Mutations in a nanobody designed against a nucleotidyltransferase domain-containing protein

The target was a nucleotidyltransferase domain-containing protein from Actinomycetota, with the sequence: MGSLPVTELRDLLTAHRAAVLDLLARRGAVNPRVFGSVARGDADTASDIDLLIELPGVRPGAELMAVLALAHELSELLGVKVDVVTNRLLRGGLSRAVQDDATPL

The starting nanobody, numbered sequentially along its chain, was: QVQLVESGGGLVQPGRSLRLSCAASGYSGVILRMAWYRQAPGKQRELVASISIDGSTRYADSVKGRFTISRDNGKNTVYLQMNSLKPEDTAVYYCNVDYSDYWGQGTQVTVSS

Co-folded model of the target and the binder:
Amino acid sequence: MGSLPVTELRDLLTAHRAAVLDLLARRGAVNPRVFGSVARGDADTASDIDLLIELPGVRPGAELMAVLALAHELSELLGVKVDVVTNRLLRGGLSRAVQDDATPL
Amino acid sequence: QVQLVESGGGLVQPGRSLRLSCAASGYSGVILRMAWYRQAPGKQRELVASISIDGSTRYADSVKGRFTISRDNGKNTVYLQMNSLKPEDTAVYYCNVDYSDYWGQGTQVTVSS
């Protein structure tokens, strides 16, 4: 499996936006933002989608498992690898450049 | 305070292999993602490979099939096995954890005939 072009990844997100948002909402995820190559529009050779979310109703001890479950479910839905992170799980938070490039889903 | 120490670089002929390692110290809690980036002279730093805590991996197209990323969670250490090295792989290699602004000094890889 080679990498999909960034434009195809953006089209994939657009085509499945309602299903993605519904899946996120069912798990209590809010404020989803895309970051990384898809957000920048770069000709990135990686085929992953990177999502930053918030899980305000999930206790800290359960957050990692929730993130991994979302990543799996979103990957199944979209047919491409999806990484999911929260600021609470990322020590020190995302880099400033990444945060500045993040765009709402 | 987080510190990242890369090692294992060197000068090698095309077609040879190198294994890089990077130890993360001063880190408290779970490291979700460990990654290798590289920067060639005059170019922007680019992602080479990443590995999540669950073992799933991501590779740049230019290195797929030649490079393998792995991690040892007990040591907070990430590795990059680089096989079939090409002159185009010449760069300083940096590791990064959790999409952070923390960077080490890097390790130079030079592939030259």
């Amino acid at each position: 499996m080679g990498s999909l072009p960034v434009t195809e990844l953006r089209d994939l997100l657009t085509a499945h936006r309602a299903a993605v948002l519904d899946l996120l909402a069912r798990r209590g995820a809010v404020n989803p933002r895309v970051f990384g190559s898809v957000a920048r529009g770069d000709a990135d050779t990686a085929s992953d989608i990177d999502l930053l979310i918030e899980l305000p109703g999930v206790r800290p001890g359960a957050e990692l498992m929730a993130v991994l479950a979302l990543a799996h479910e979103l990957s199944e839905l979209l047919g491409v690898k999806v990484d999911v992170v929260t600021n609470r799980l990322l020590r020190g938070g995302l880099s400033r450049a990444v945060q500045d490039d993040a765009t709402p889903l | 305070q987080v510190q990242l120490v890369e090692s294992g670089g060197g000068l090698v002929q095309p077609g040879r292999s190198l294994r890089l390692s990077c130890a993360a110290s001063g880190y408290s809690g779970v490291i979700l993602r460990m990654a290798w980036y590289r920067q060639a002279p005059g170019k922007q730093r680019e992602l080479v490979a990443s590995i999540s805590i669950d073992g799933s991996t991501r590779y740049a197209d230019s290195v797929k099939g030649r490079f393998t990323i792995s991690r040892d969670n007990g040591k907070n250490t990430v590795y990059l096995q680089m096989n079939s090295l090409k002159p185009e792989d010449t760069a300083v290699y940096y590791c990064n954890v959790d999409y952070s602004d923390y960077w080490g000094q890097g390790t130079q890889v030079t592939v030259s005939s």

All structures, and all judgments of whether a mutation strengthened, weakened or maintained binding, were computed rather than measured.

Round 1. I53V+Y99F was predicted to be harmful relative to the starting design, the first parent. In CDR2, I53 had only grazed target L64. In CDR3, Y99 had packed against target F35 and L94, hydrogen-bonded to D83 and paired its backbone with S95. Both mutations trimmed a side chain, but the variant could not be placed reliably on the target, and their effects could not be separated.

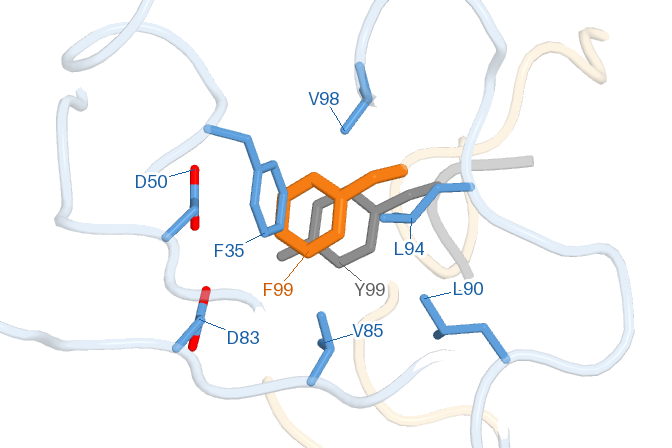
Y99F near target F35, D83 and L94, with the old side chain in gray, the new one in orange and target residues in blue. Here and below, any dashes link polar atoms that lie close in one sampled model; the text follows the consensus of the predictions, so the two can differ.

Round 2. Y99S was predicted to be very harmful, and no dependable complex emerged. Serine kept a hydroxyl but gave up the ring, so it probably could neither cover target F35 and L94 nor reach D83.

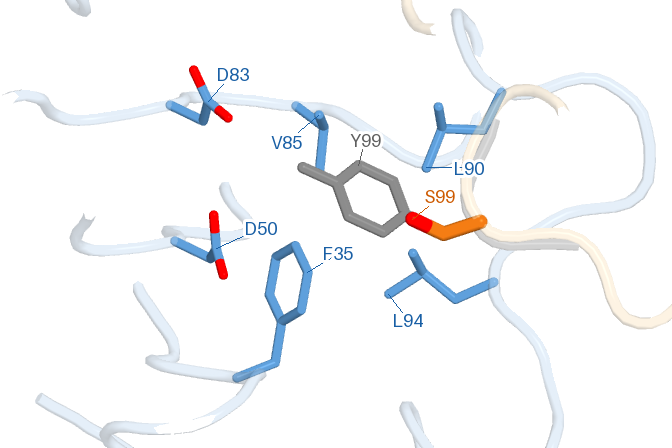
Y99S laid onto the parent's pose, near target F35, D83 and L94.

Round 3. Y99F alone was predicted to be harmful, again with an uncertain binding mode. Phenylalanine kept the ring but lacked the hydroxyl that could bond to target D83. The lost polar group or the shorter reach may have mattered, and I53V was evidently not needed for a decline like that of round 1.

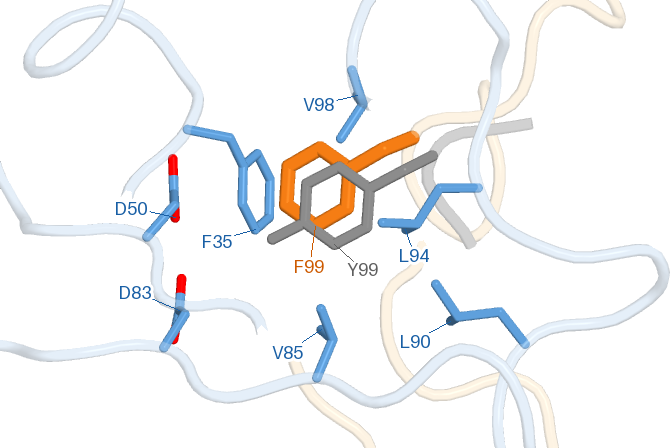
Y99F near target F35, D83, V85 and L94.

Round 4. For L32E, in CDR1, the prediction was one of considerable harm. The leucine had rested against target L89, whereas the variant found no convincing placement. A carboxylate is costly to strip of water, which probably made it a poor partner for this leucine-rich surface.

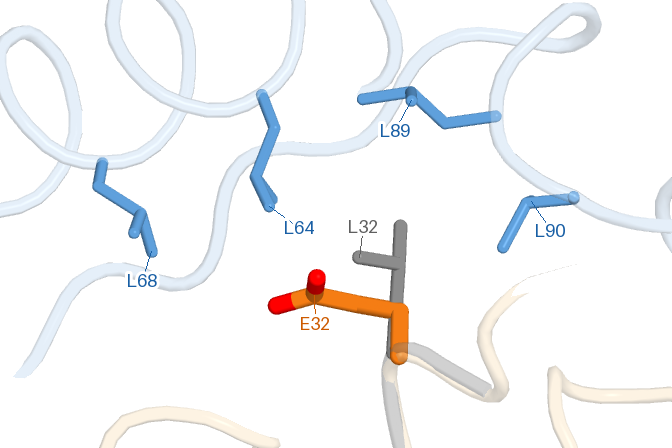
L32E laid onto the parent's pose, near target L64, L68, L89 and L90.

Round 5. S52I+Y99W was predicted to be helpful and became the parent. In CDR2, I52 packed against target D83, which serine had scarcely reached. W99 lost the tyrosine's hydrogen bond to D83 but packed against that residue and V85, while keeping the contacts with F35, L94 and the S95 backbone. Binder R58 gained a salt bridge to target D83, and binder L32 shifted from target L89 to L90. The larger side chains plausibly filled the interface better, although neither could be credited alone.

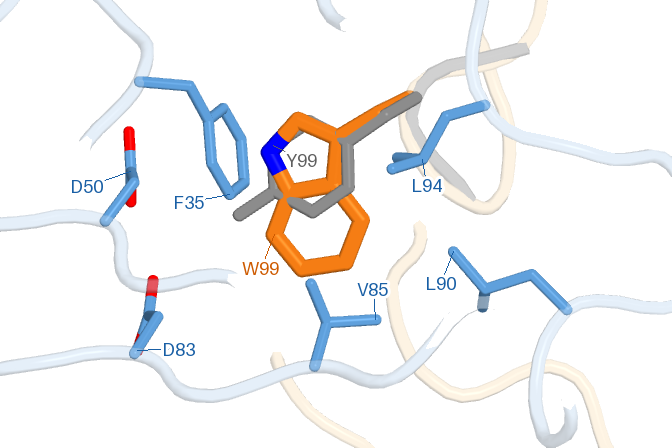
Y99W near target F35, D83, V85 and L94.

Round 6. T57G, in CDR2, was predicted to be harmful. Threonine had brushed target K81, while glycine made no lasting contact. Binder L32 also lost its packing on target L90, binder D54 its packing on target L68, and binder R58 its salt bridge to target D50. These scattered losses suggested that a flexible glycine had loosened the loop and disturbed the overall fit.

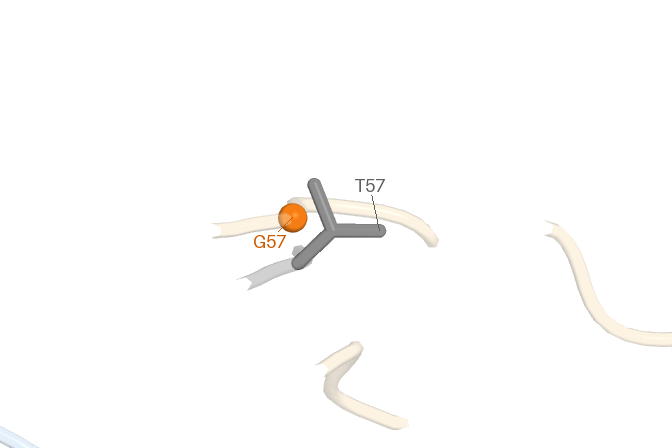
T57G, with no target residue close enough to be drawn.

Round 7. W99F was predicted to do substantial harm and left no reliable model of the complex. The indole had spanned target F35, D83, V85 and L94, a surface that the smaller, wholly nonpolar phenyl ring probably matched less well. Binder I52 was thus not enough to make phenylalanine acceptable here.

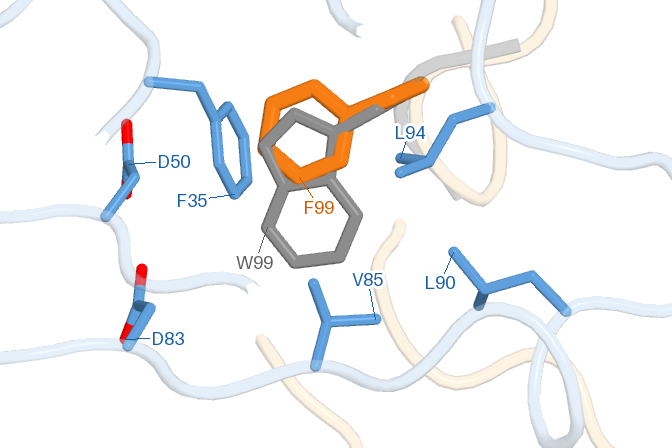
W99F laid onto the parent's pose, near target F35, D83, V85 and L94.

Round 8. L32T was predicted to be very harmful. Leucine had packed against target V85 and L90, but with the shorter, more polar threonine the binding mode became uncertain. Together with L32E, this suggested that the site needed a nonpolar side chain of sufficient length, and that being uncharged was not enough.

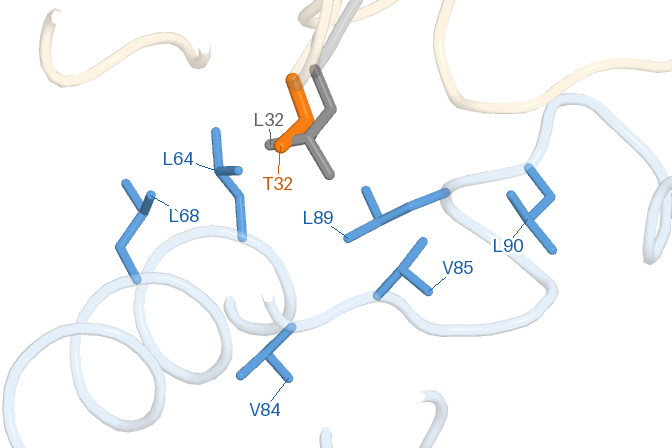
L32T near target V85, L89 and L90.

Round 9. Y59F, in CDR2, was predicted to be harmless but no improvement, so the parent was retained. Tyrosine had made no steady contact with the target, and phenylalanine only skimmed target A46. The hydroxyl apparently contributed little at this edge of the interface.

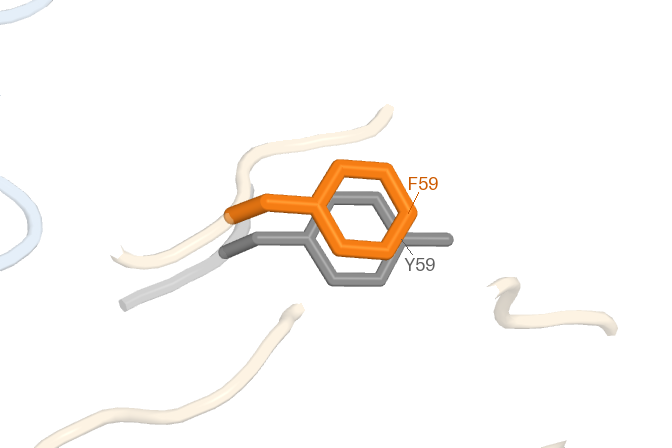
Y59F, with no target residue near enough to be shown.

Round 10. Great harm was predicted for R58F, in CDR2. The arginine had formed salt bridges with target D48, D50 and D83, and its replacement gave no trustworthy complex. Phenylalanine offered bulk without charge or hydrogen-bond donors, which probably left this acidic cluster uncompensated.

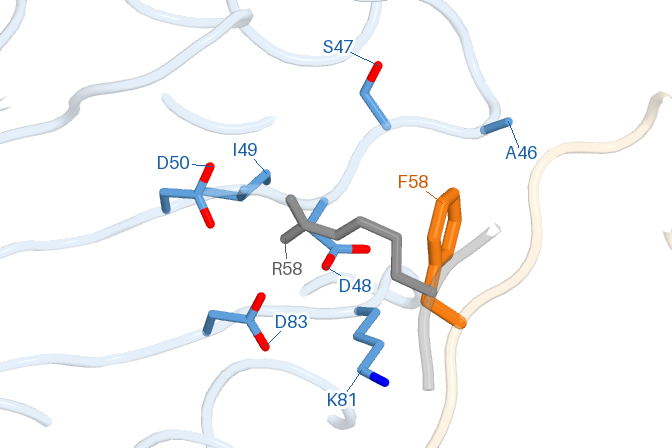
R58F near target D48, D50 and D83.

Round 11. D101S, in CDR3, was predicted to be very harmful, and the variant could not be positioned with confidence. Aspartate had packed against target S95 and hydrogen-bonded to the backbone of R96. A carboxylate is a good acceptor for a backbone amide, and the shorter, neutral serine presumably could not take its place.

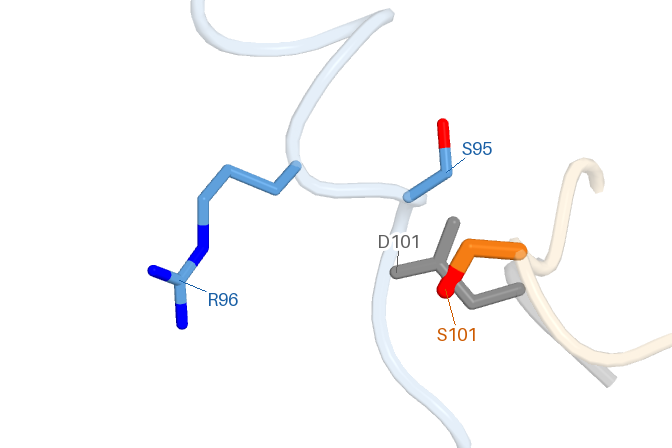
D101S laid onto the parent's pose, near target S95 and R96.

Round 12. S28P, in CDR1, was predicted to be helpful and was carried forward. Serine had made only glancing contact with target R91, whereas proline packed against R91 and G92. Binder Y27 and Y102 also came to rest on target G92, with Y27 hydrogen-bonding to its backbone. Proline restricts the backbone, and may have held CDR1 in a shape suited to this target loop.

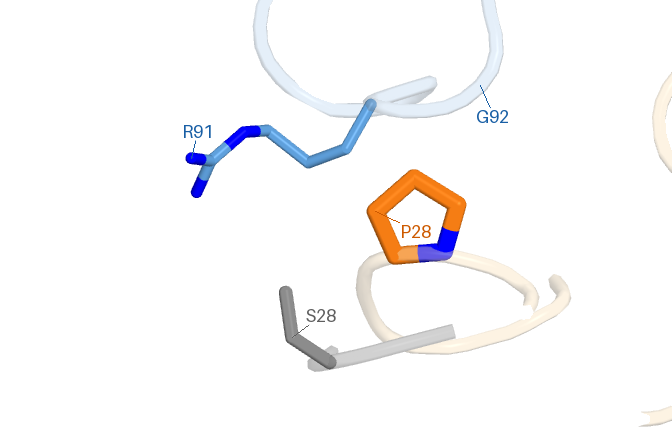
S28P near target R91 and G92.

Round 13. I53P was predicted to be severely harmful. Isoleucine had lain lightly against target L64 and L68, and the proline variant had no well-defined placement. Such slight contacts hardly explained so large an effect. Proline may instead have distorted CDR2, which also carried binder I52 and R58.

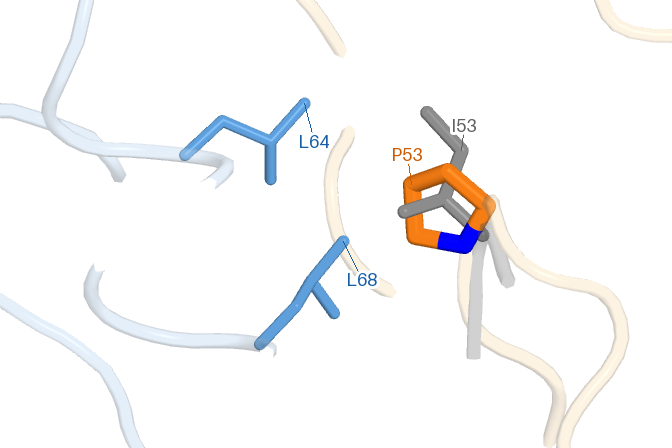
I53P near target L64 and L68.

Round 14. D98N, in CDR3, was predicted to be helpful and joined the parent. Both side chains packed against target L90, but the neutral amide was probably easier to bury beside a leucine. Binder W99 now also reached target L90. In CDR1, Y27 exchanged its contacts with target G92 for a hydrogen bond to the L90 backbone, and P28 traded packing on target R91 for a hydrogen bond through its own backbone.

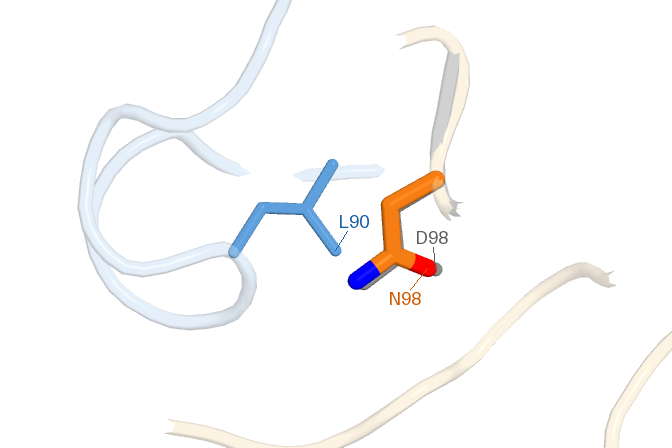
D98N beside target L90.

Round 15. P28Q+Y59S was predicted to be harmless, with no gain, and was not kept. Glutamine only grazed target R91, losing the backbone hydrogen bond made by proline, and binder Y27 lost its bond to target L90. S59 gave up the tyrosine's faint contacts with target S3 and S47. These interactions appeared dispensable in this parent, unless one mutation had offset the other.

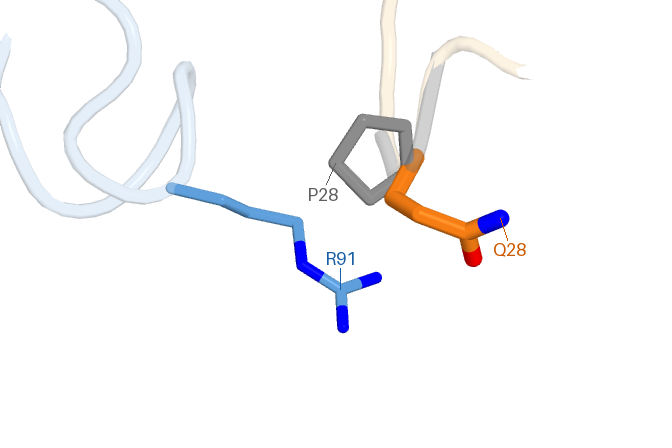
P28Q beside target R91.

Round 16. I52K+T57E was predicted to be very harmful. K52 still packed against target D83 and added salt bridges to D48, D50 and D83, but binder R58 lost its own bridge to D83. E57 lacked the backbone hydrogen bond that threonine had made to target K81. Binder D54 left target L68, and P28 lost its bond to target R91, although CDR1 gained packing on target L90 and G92. Lysine may have competed with R58, or glutamate may have unsettled CDR2; the round could not distinguish these possibilities.

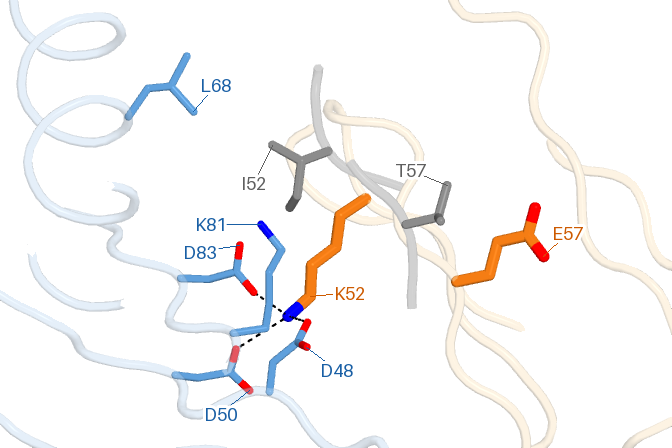
I52K+T57E near target D48, D50, K81 and D83.

Round 17. V30A, in CDR1, was predicted to cause major harm. Valine had lightly touched target L64, L89 and L90, while alanine held no steady contact, and binder W99 lost its packing on target L90. The valine may have supported the surrounding hydrophobic contacts more than its own suggested.

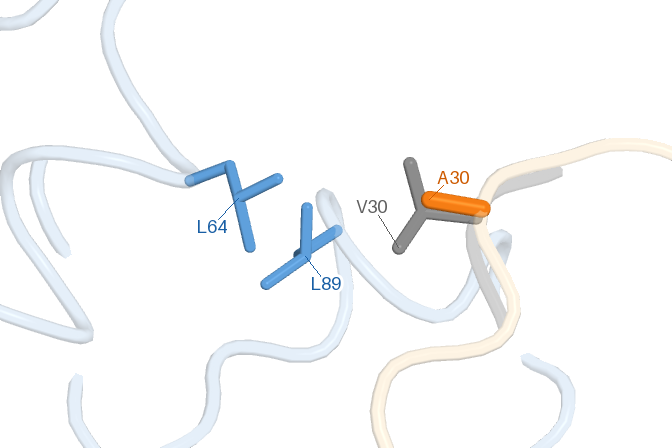
V30A near target L64 and L89.

Round 18. D54E, in CDR2, was predicted to be harmless but brought no benefit, and the parent stood. Glutamate packed against target L68 as aspartate had, suggesting room for a longer side chain of the same charge.

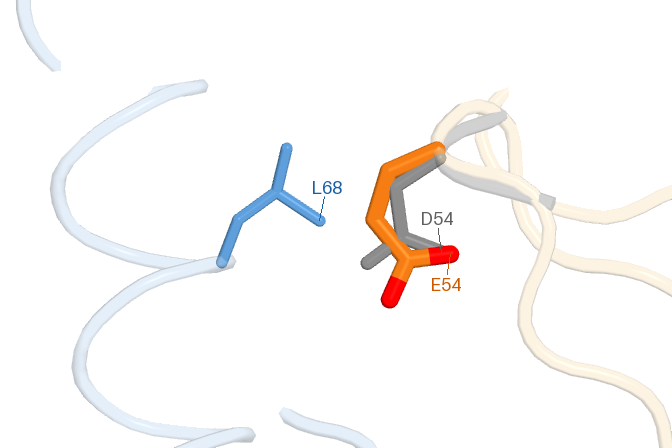
D54E beside target L68.

The best design was that of round 14, carrying S28P+S52I+D98N+Y99W. It was predicted to bind far better than the starting nanobody, with a confidently modelled interface, and its sequence was: QVQLVESGGGLVQPGRSLRLSCAASGYPGVILRMAWYRQAPGKQRELVASIIIDGSTRYADSVKGRFTISRDNGKNTVYLQMNSLKPEDTAVYYCNVNWSDYWGQGTQVTVSS

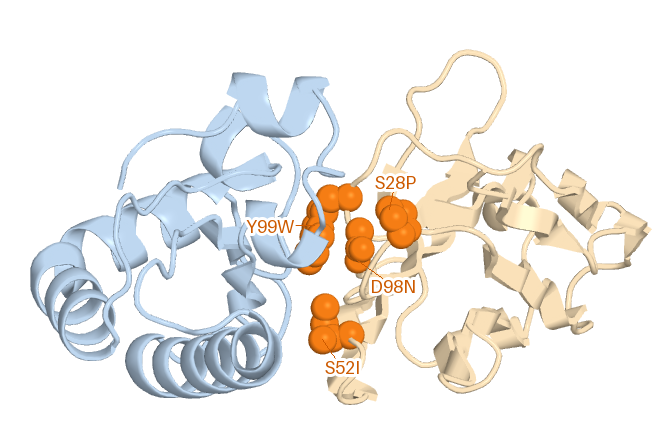
The final complex, with the target in pale blue, the binder in pale orange and side chains that differ from the start as orange spheres.

For this target, the predictions favored hydrophobic packing flanked by specific polar contacts. Binder position 99 needed a large aromatic side chain over target F35, V85, L90 and L94, and the best design paired tryptophan there with isoleucine at 52 against target D83. Binder L32 and V30 suited the nonpolar surface around target L90, beside which neutral N98 was preferred to aspartate. Binder R58 supplied positive charge to target D48, D50 and D83, while binder D101 accepted a hydrogen bond from the target R96 backbone. Proline was preferred to serine at binder position 28, though it did not appear essential later, and positions 54 and 59 tolerated the substitutions tried.

The predictions argued against phenylalanine or serine at binder position 99, polar residues at 32, alanine at 30, and removing the charge at 58 or 101. They also disfavored proline at 53, glycine at 57, and the combination I52K+T57E, whose added salt bridges did not translate into better predicted binding.